# An antibody Fv against a helix and its flanking loops on UspA

One leucine on a helix of the universal stress protein UspA, from Actinomycetes, sat where the two chains of the starting antibody Fv met, with a glutamate beside it. All structures and binding outcomes described here were computed, and none was measured.

Target sequence: MCIVVGHHASEEGRAALQHAHREAGLRGRPLVVVTGPGPVPPDARIPASADVVEIDMPDPADRVLRAAQDRDAELLVVGTRHRSAVGKFLLGSTAQRIVLEAACPVLVVKADPS

Starting design: VH: QVQLQESGPGLVKPSETLSLTCTVSGFSGGPQIWHWVRQAPGKGLEWLGVINGRSLTFYNTPFTSRLTISVDTSKNQFSLKLSSVTAADTAVYYCARSDFLAADHWGQGTLVTVSS VL: EIVLTQSPDFQSVTPKEKVTITCRASQSVEDSLHWYQQKPDQSPKLLIKHVSTLMSGIPSRFSGSGSGTDFTLTINSLEAEDAATYYCQQFTNFQATFGQGTKLEIK

This is the structural model for those sequences.
Amino acid sequence: MCIVVGHHASEEGRAALQHAHREAGLRGRPLVVVTGPGPVPPDARIPASADVVEIDMPDPADRVLRAAQDRDAELLVVGTRHRSAVGKFLLGSTAQRIVLEAACPVLVVKADPS
Amino acid sequence: QVQLQESGPGLVKPSETLSLTCTVSGFSGGPQIWHWVRQAPGKGLEWLGVINGRSLTFYNTPFTSRLTISVDTSKNQFSLKLSSVTAADTAVYYCARSDFLAADHWGQGTLVTVSS
Amino acid sequence: EIVLTQSPDFQSVTPKEKVTITCRASQSVEDSLHWYQQKPDQSPKLLIKHVSTLMSGIPSRFSGSGSGTDFTLTINSLEAEDAATYYCQQFTNFQATFGQGTKLEIK
Repeated sequence: MCIVVGHHASEEGRAALQHAHREAGLRGRPLVVVTGPGPVPPDARIPASADVVEIDMPDPADRVLRAAQDRDAELLVVGTRHRSAVGKFLLGSTAQRIVLEAACPVLVVKADPS
Repeated sequence: QVQLQESGPGLVKPSETLSLTCTVSGFSGGPQIWHWVRQAPGKGLEWLGVINGRSLTFYNTPFTSRLTISVDTSKNQFSLKLSSVTAADTAVYYCARSDFLAADHWGQGTLVTVSS
Repeated sequence: EIVLTQSPDFQSVTPKEKVTITCRASQSVEDSLHWYQQKPDQSPKLLIKHVSTLMSGIPSRFSGSGSGTDFTLTINSLEAEDAATYYCQQFTNFQATFGQGTKLEIK
């Protein structure tokens, strides 16, 4: 059983990673960070204790869903975009797909506006 | 291949509850995202709601007070209940499965007539 | 609610001609736009997912294009079997909506 999060170089991706790391610590479970093909930026801030898994699929939702299934994940963590000054909650198509398709609970995380 | 079949009464009286079941067969482990869609005679398609295999459910906004969608994974079934029906609810009701948020498999549809 | 407006509502078409059906969204739906074909007394059939991805078994004369709010379904050389009603559909913020439909008939 593990906690799965996708790597994404964005505010919502960084928020998801941070929360996934905290959840893994609180639950005493491994953290799995899923990447696509290509180099991971050096400023990704992936915890040294995390298992980094590269999945060569073009769709980011496919990568995290595949990893979560293969590893029997207990939690999948995904970030959301903050669209407006009034704080309107909006999910992108990748996050929507993950929320509906995952076989495990999904923690949806709002990016810290600060 | 996934196959879906709607079942339930074809005639429902006004003010009563319309109740349908969709039976899923041939499922091979793909995403469990199930929709109900209806089509009034001679009219277009109207999305009603979606449920996943974990019972996470979203309804088309005008139906939130009347509509219940549920899933029974032990029976490979999901269901629709629409309360307080009127003649405006007369339609062919479809169940469908989506992948990538597009409905790629549809049942044959079942006509439900609301009439006294 | 995101409203999808199709044009035209109805078109009578000569075989072998090019047909263009448009779908306009009231707000951006990104690439979450899909096209369905429905023949009389049949269930809808998914033709194209995510704007331009042709489903397996669908003839190559069908294509899709567009982004954001403006989308097009094209049938490059209409065949008699393409007489049907066509719907666009979006799924954004856990809400799906369909366009009102475009009925194609053979002249």

HC and LC denote the antibody's heavy and light chains, each numbered sequentially rather than by an antibody scheme. The central leucine, target L100, lay against HC I33, HC F58, LC F91 and LC F94, while HC N52 hydrogen-bonded to its backbone. Target E101 was bordered by HC P31, I33 and D99. On one side, CDR-L3 formed backbone hydrogen bonds with target Q96. On the other, HC R54 rested on the target loop from A103 to P105.

## The heavy chain around target E101

HC I33Y, in CDR-H1, ranked far lower than the starting design. Like isoleucine, the tyrosine touched target L100 and E101, and it added a hydrogen bond to E101. Its neighbours rearranged, however: HC L56 and HC L101 reached target L100, and HC R54 left target C104 and P105 while bonding to the E101 backbone. The ring probably needed more room than this position offered, at a cost the new contacts could not repay.

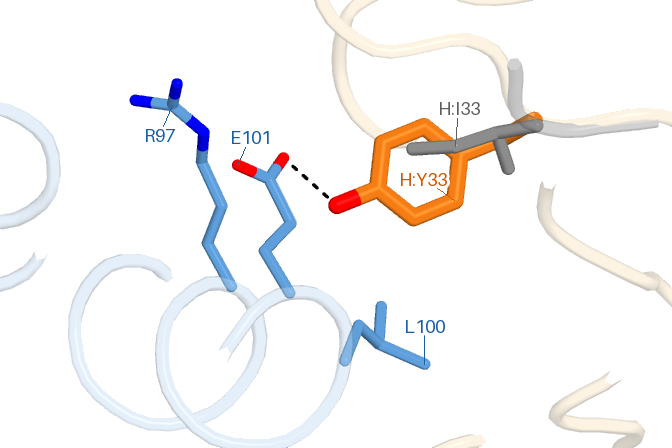
HC I33Y near target R97, L100 and E101, with the old binder laid onto the new pose, the old side chain gray, the new one orange and target residues blue. Only one of the repeated predictions is pictured each time, with dashes for its possible hydrogen bonds; the text goes by what most predictions agree on, which may be fewer bonds.

HC F100E, in CDR-H3, gave a better predicted binder and became the best design so far. Phenylalanine had leaned on target D62 and R97. Glutamate kept the R97 contact and gained a backbone hydrogen bond to target E101, although its charge lay near the acidic D62. That bond and a negative charge beside the arginine plausibly outweighed the repulsion.

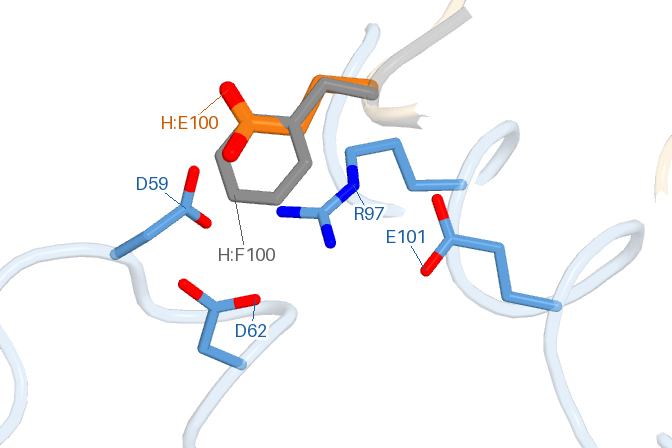
HC F100E with target D59, D62, R97 and E101.

## The light chain loops

LC M55E, in CDR-L2, left the ranking about the same and was not kept. Neither methionine nor glutamate made a lasting contact with the target, so the added charge presumably had little to act on.

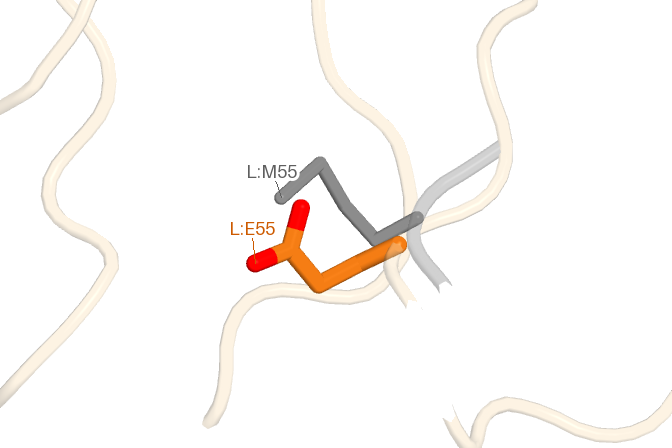
LC M55E, with no target residue near enough to be drawn.

The CDR-L3 mutant LC F94L was predicted to bind about as well as the best design so far, and phenylalanine stayed. Leucine lost target V99 but still touched target L91, Q96 and L100 and preserved the backbone hydrogen bond to Q96. LC E30 also gained a hydrogen bond to target S93. A smaller hydrophobic side chain seemed sufficient for this largely nonpolar patch.

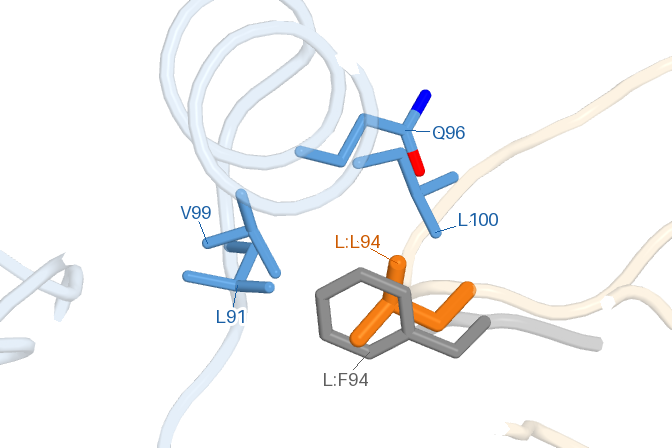
LC F94L among target L91, Q96, V99 and L100.

With LC F91L, in the same loop, the design ranked about level, so the mutation was set aside. The ring's contact with target L100 disappeared, while the backbone hydrogen bond to target Q96 survived and LC E30 formed a salt bridge with target R81. Either the ring contributed little or the salt bridge made up for it.

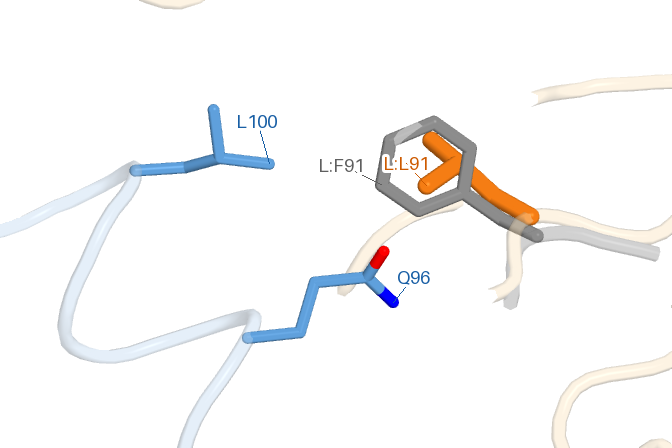
LC F91L beside target Q96 and L100.

## CDR-H1 at the end of the helix

HC P31V made no appreciable difference to predicted binding and was not adopted. Valine lay against target E101 as proline had, suggesting that the proline ring was not essential. Elsewhere, LC E30 gained a hydrogen bond to target S93, and LC N93 lost one to the backbone of target L91.

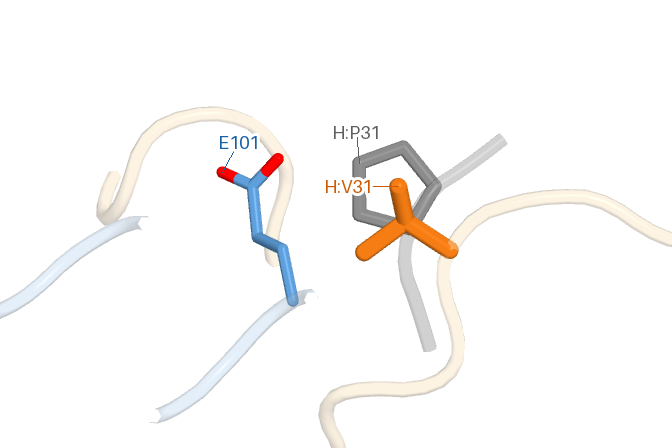
HC P31V next to target E101.

HC I33V ranked higher and joined HC F100E in the best design so far. Valine, one carbon smaller than isoleucine, retained the contacts with target L100 and E101, while LC N93 lost its hydrogen bond to the target L91 backbone. These contacts did not explain the gain, though a smaller branched side chain may have fitted more easily against the helix.

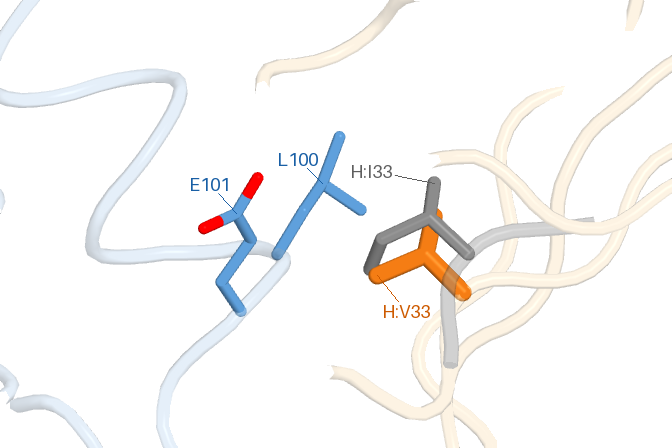
HC I33V against target L100 and E101.

## Both chains around target L100 and E101

LC F94M was neither a better nor a poorer predicted binder, and it was not carried forward. Methionine reproduced the phenylalanine's contacts with target L91, Q96, V99 and L100, including the backbone hydrogen bond to Q96, although HC L56 came away from target V99. Together with the leucine mutant, this suggested that hydrophobic bulk served here without an aromatic ring.

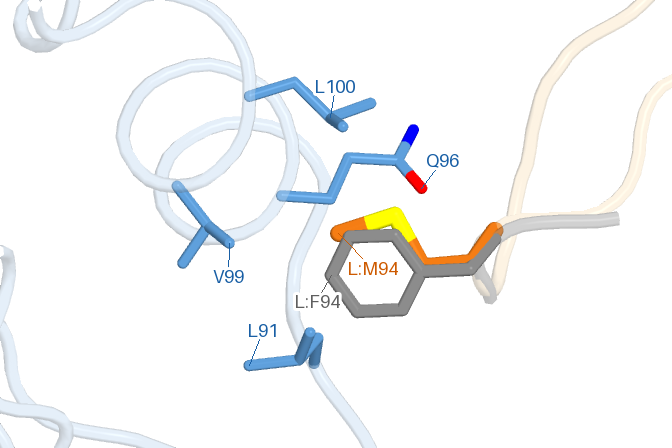
LC F94M with target L91, Q96, V99 and L100.

HC V33K was predicted to bind far worse than the best design so far. Valine had fitted against target L100 and E101, but the lysine mutant could not be placed reliably, leaving no contacts to interpret. A long, charged side chain was probably hard to accommodate beside the leucine, even with an acidic partner nearby.

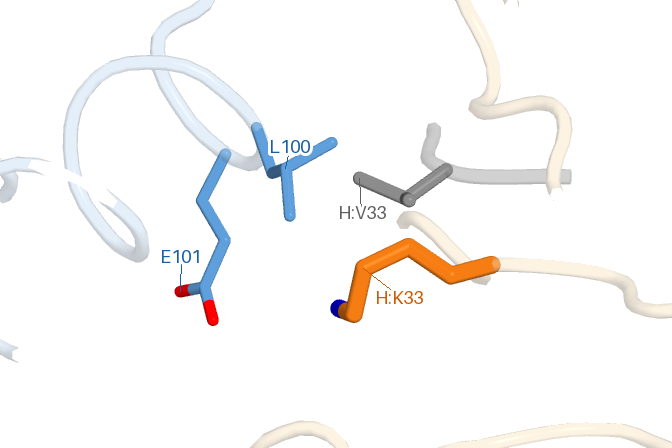
HC V33K with target L100 and E101.

HC P31V, now tested alongside HC V33, ranked about the same as the best design so far and was left out. Both side chains touched target E101, and nothing else changed. Shortening the nearby residue had apparently created no advantage for valine here.

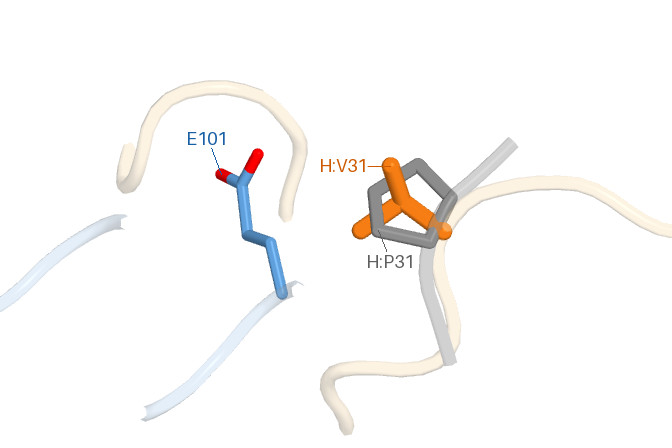
HC P31V beside target E101.

The CDR-H2 mutation HC N52Y produced a far poorer predicted binder. Asparagine had hydrogen-bonded to the backbone of target L100, and with tyrosine the binding arrangement became uncertain. A short amide suits a close approach to a main chain, so the large ring may have both removed the bond and crowded the site.

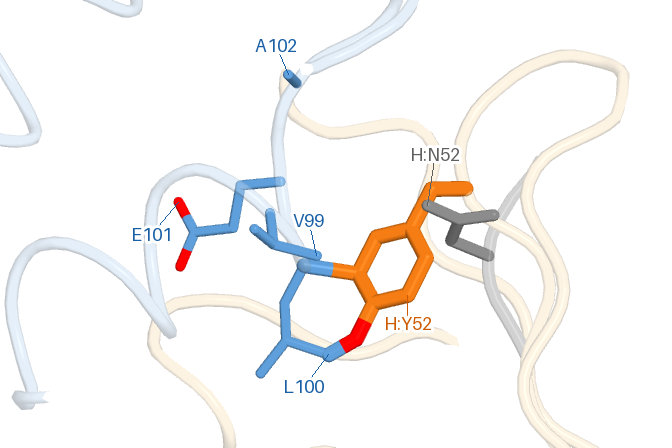
HC N52Y with target V99, L100, E101 and A102.

HC V33H ranked lower, and valine remained. Histidine still touched target L100 and E101, but the antibody shifted. HC L56 reached target L100, LC I2 and Q27 met target R83, and HC D99 moved away from target E101. As with tyrosine at this position, HC R54 lost target C104 and P105, again suggesting that a ring here disturbed the neighbouring loop contact.

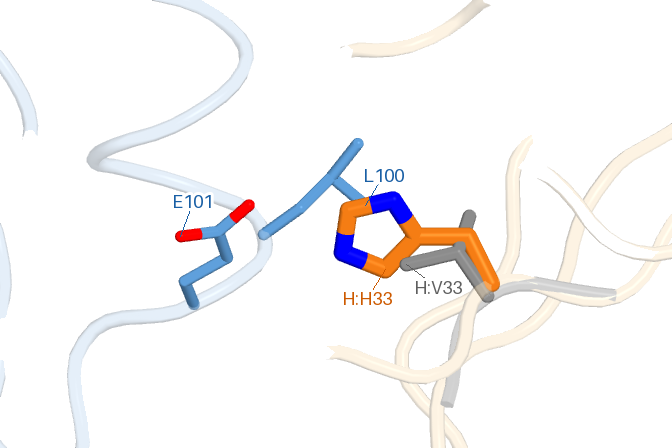
HC V33H near target L100 and E101, with the old binder laid onto the new pose.

## The heavy chain along the helix and the adjoining loop

Predicted binding was essentially unchanged by HC L101S, in CDR-H3, which was not kept. Leucine had rested on target Q96 and R97, whereas serine only grazed those residues and target E101. HC L56 also lost target V99. The leucine's packing therefore appeared to contribute little.

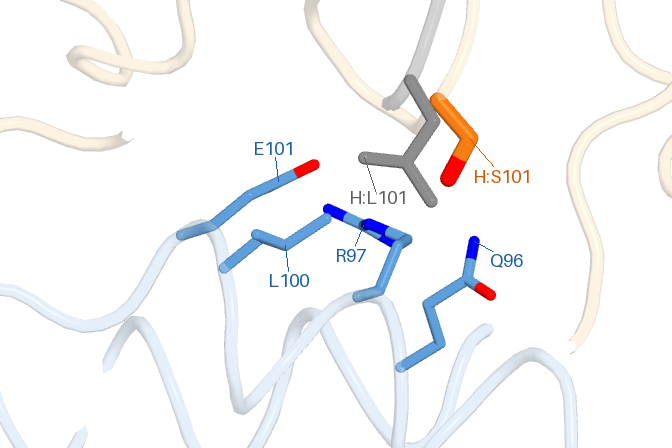
HC L101S with target Q96, R97, L100 and E101.

HC R54I, in CDR-H2, ranked far below the best design so far. Arginine had lain along target C104 and P105. Isoleucine found no stable contact, the antibody moved, and HC L56 parted from target V99. Because the arginine had been packing rather than forming a salt bridge, its reach may have mattered, though this mutant did not separate length from charge.

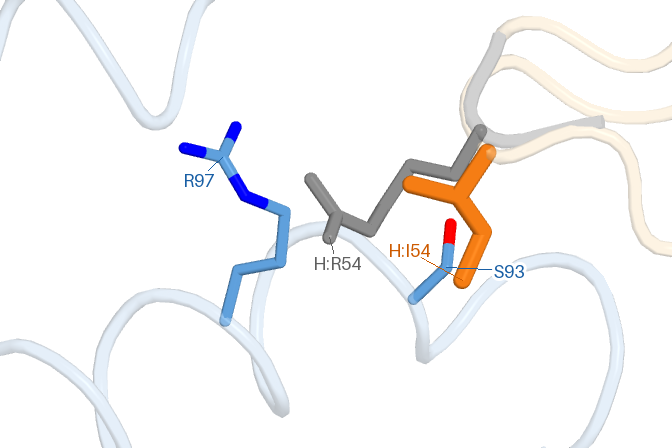
HC R54I with target S93 and R97, the old binder laid onto the new pose.

HC D99A, in CDR-H3, was predicted to bind better and was carried forward with HC F100E and I33V. Aspartate had held a negative charge close to target E101, which alanine merely brushed. Relief of that repulsion was the likely benefit. The gain came despite the loss of HC L56 packing against target V99, and of both LC F91 packing and the LC F94 backbone hydrogen bond at target Q96.

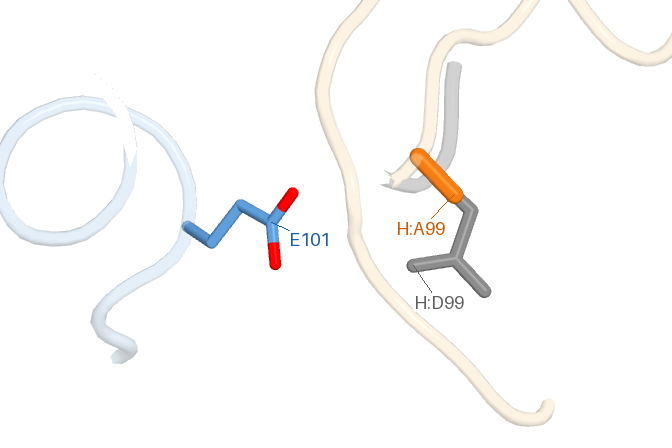
HC D99A next to target E101.

HC L101D ranked about level with this new best design so far, and leucine was retained. Aspartate exchanged packing against target S93, Q96 and R97 for a hydrogen bond to Q96, and the LC F91 and F94 contacts with Q96 returned. It also brought a negative charge near target E101, so the gains and penalties may have cancelled.

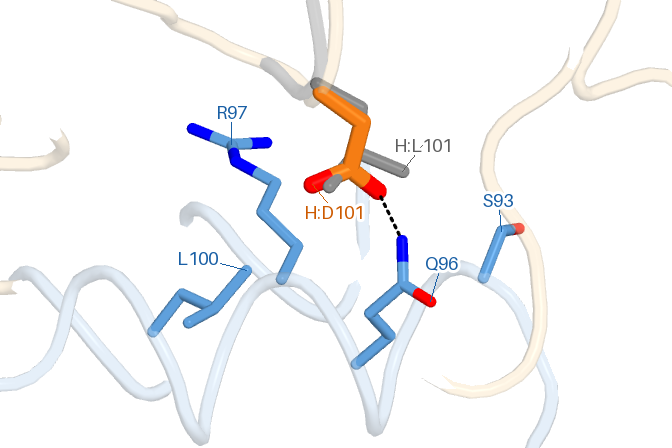
HC L101D among target S93, Q96, R97 and L100.

HC P31V, made in the design carrying HC A99, was a comparable predicted binder, and proline stayed. The contact with target E101 persisted with either residue. In each background tested, these compact nonpolar side chains appeared interchangeable.

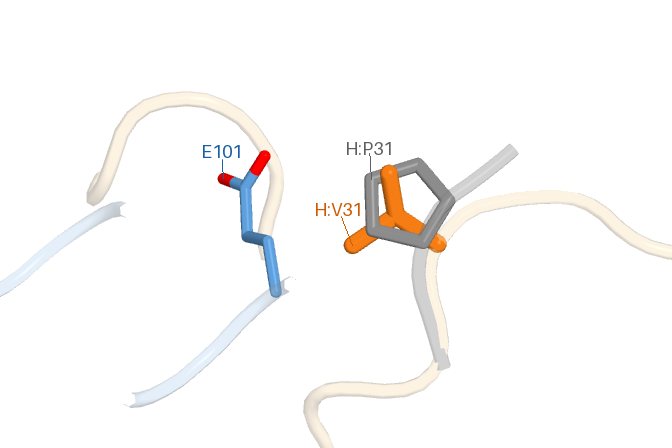
HC P31V against target E101.

## The interface as a whole

The best design overall carried HC I33V, D99A and F100E with an unchanged light chain. It ranked far higher than the start, and its interface was predicted with confidence.

Final design: VH: QVQLQESGPGLVKPSETLSLTCTVSGFSGGPQVWHWVRQAPGKGLEWLGVINGRSLTFYNTPFTSRLTISVDTSKNQFSLKLSSVTAADTAVYYCARSAELAADHWGQGTLVTVSS VL: EIVLTQSPDFQSVTPKEKVTITCRASQSVEDSLHWYQQKPDQSPKLLIKHVSTLMSGIPSRFSGSGSGTDFTLTINSLEAEDAATYYCQQFTNFQATFGQGTKLEIK

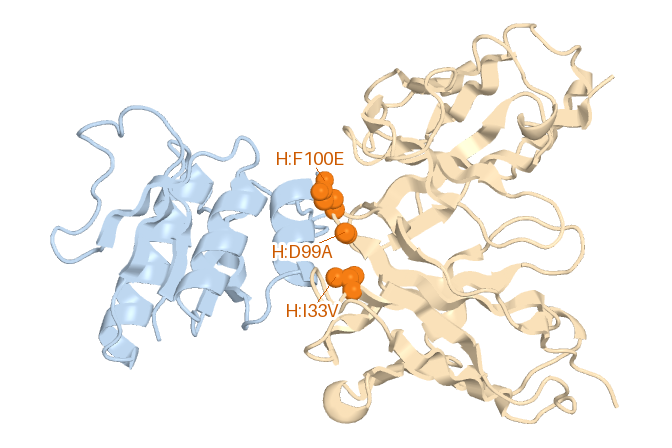
The whole final complex, with the target pale blue, the binder pale orange and the side chains that differ from the start as orange spheres.

The predictions favored a close, nonpolar fit around target L100, supplied by HC V33, HC F58, LC F91 and LC F94, although HC F58 was never varied. HC position 33 did best with a small branched residue: valine ranked above isoleucine, while histidine and especially tyrosine and lysine were residues to avoid. In CDR-H2, the predictions favored keeping HC N52 for its bond to the target L100 backbone and the long HC R54 against target A103 to P105.

Near target R97 and E101, the preferred pattern was a small neutral residue at HC 99 and glutamate at HC 100, so the value of an acidic side chain depended on its exact placement. CDR-L3 held target Q96 through backbone hydrogen bonding and accepted the hydrophobic replacements tried at LC 91 and 94. Those positions, along with HC 31, HC 101 and LC 55, offered room for variation but no predicted gain.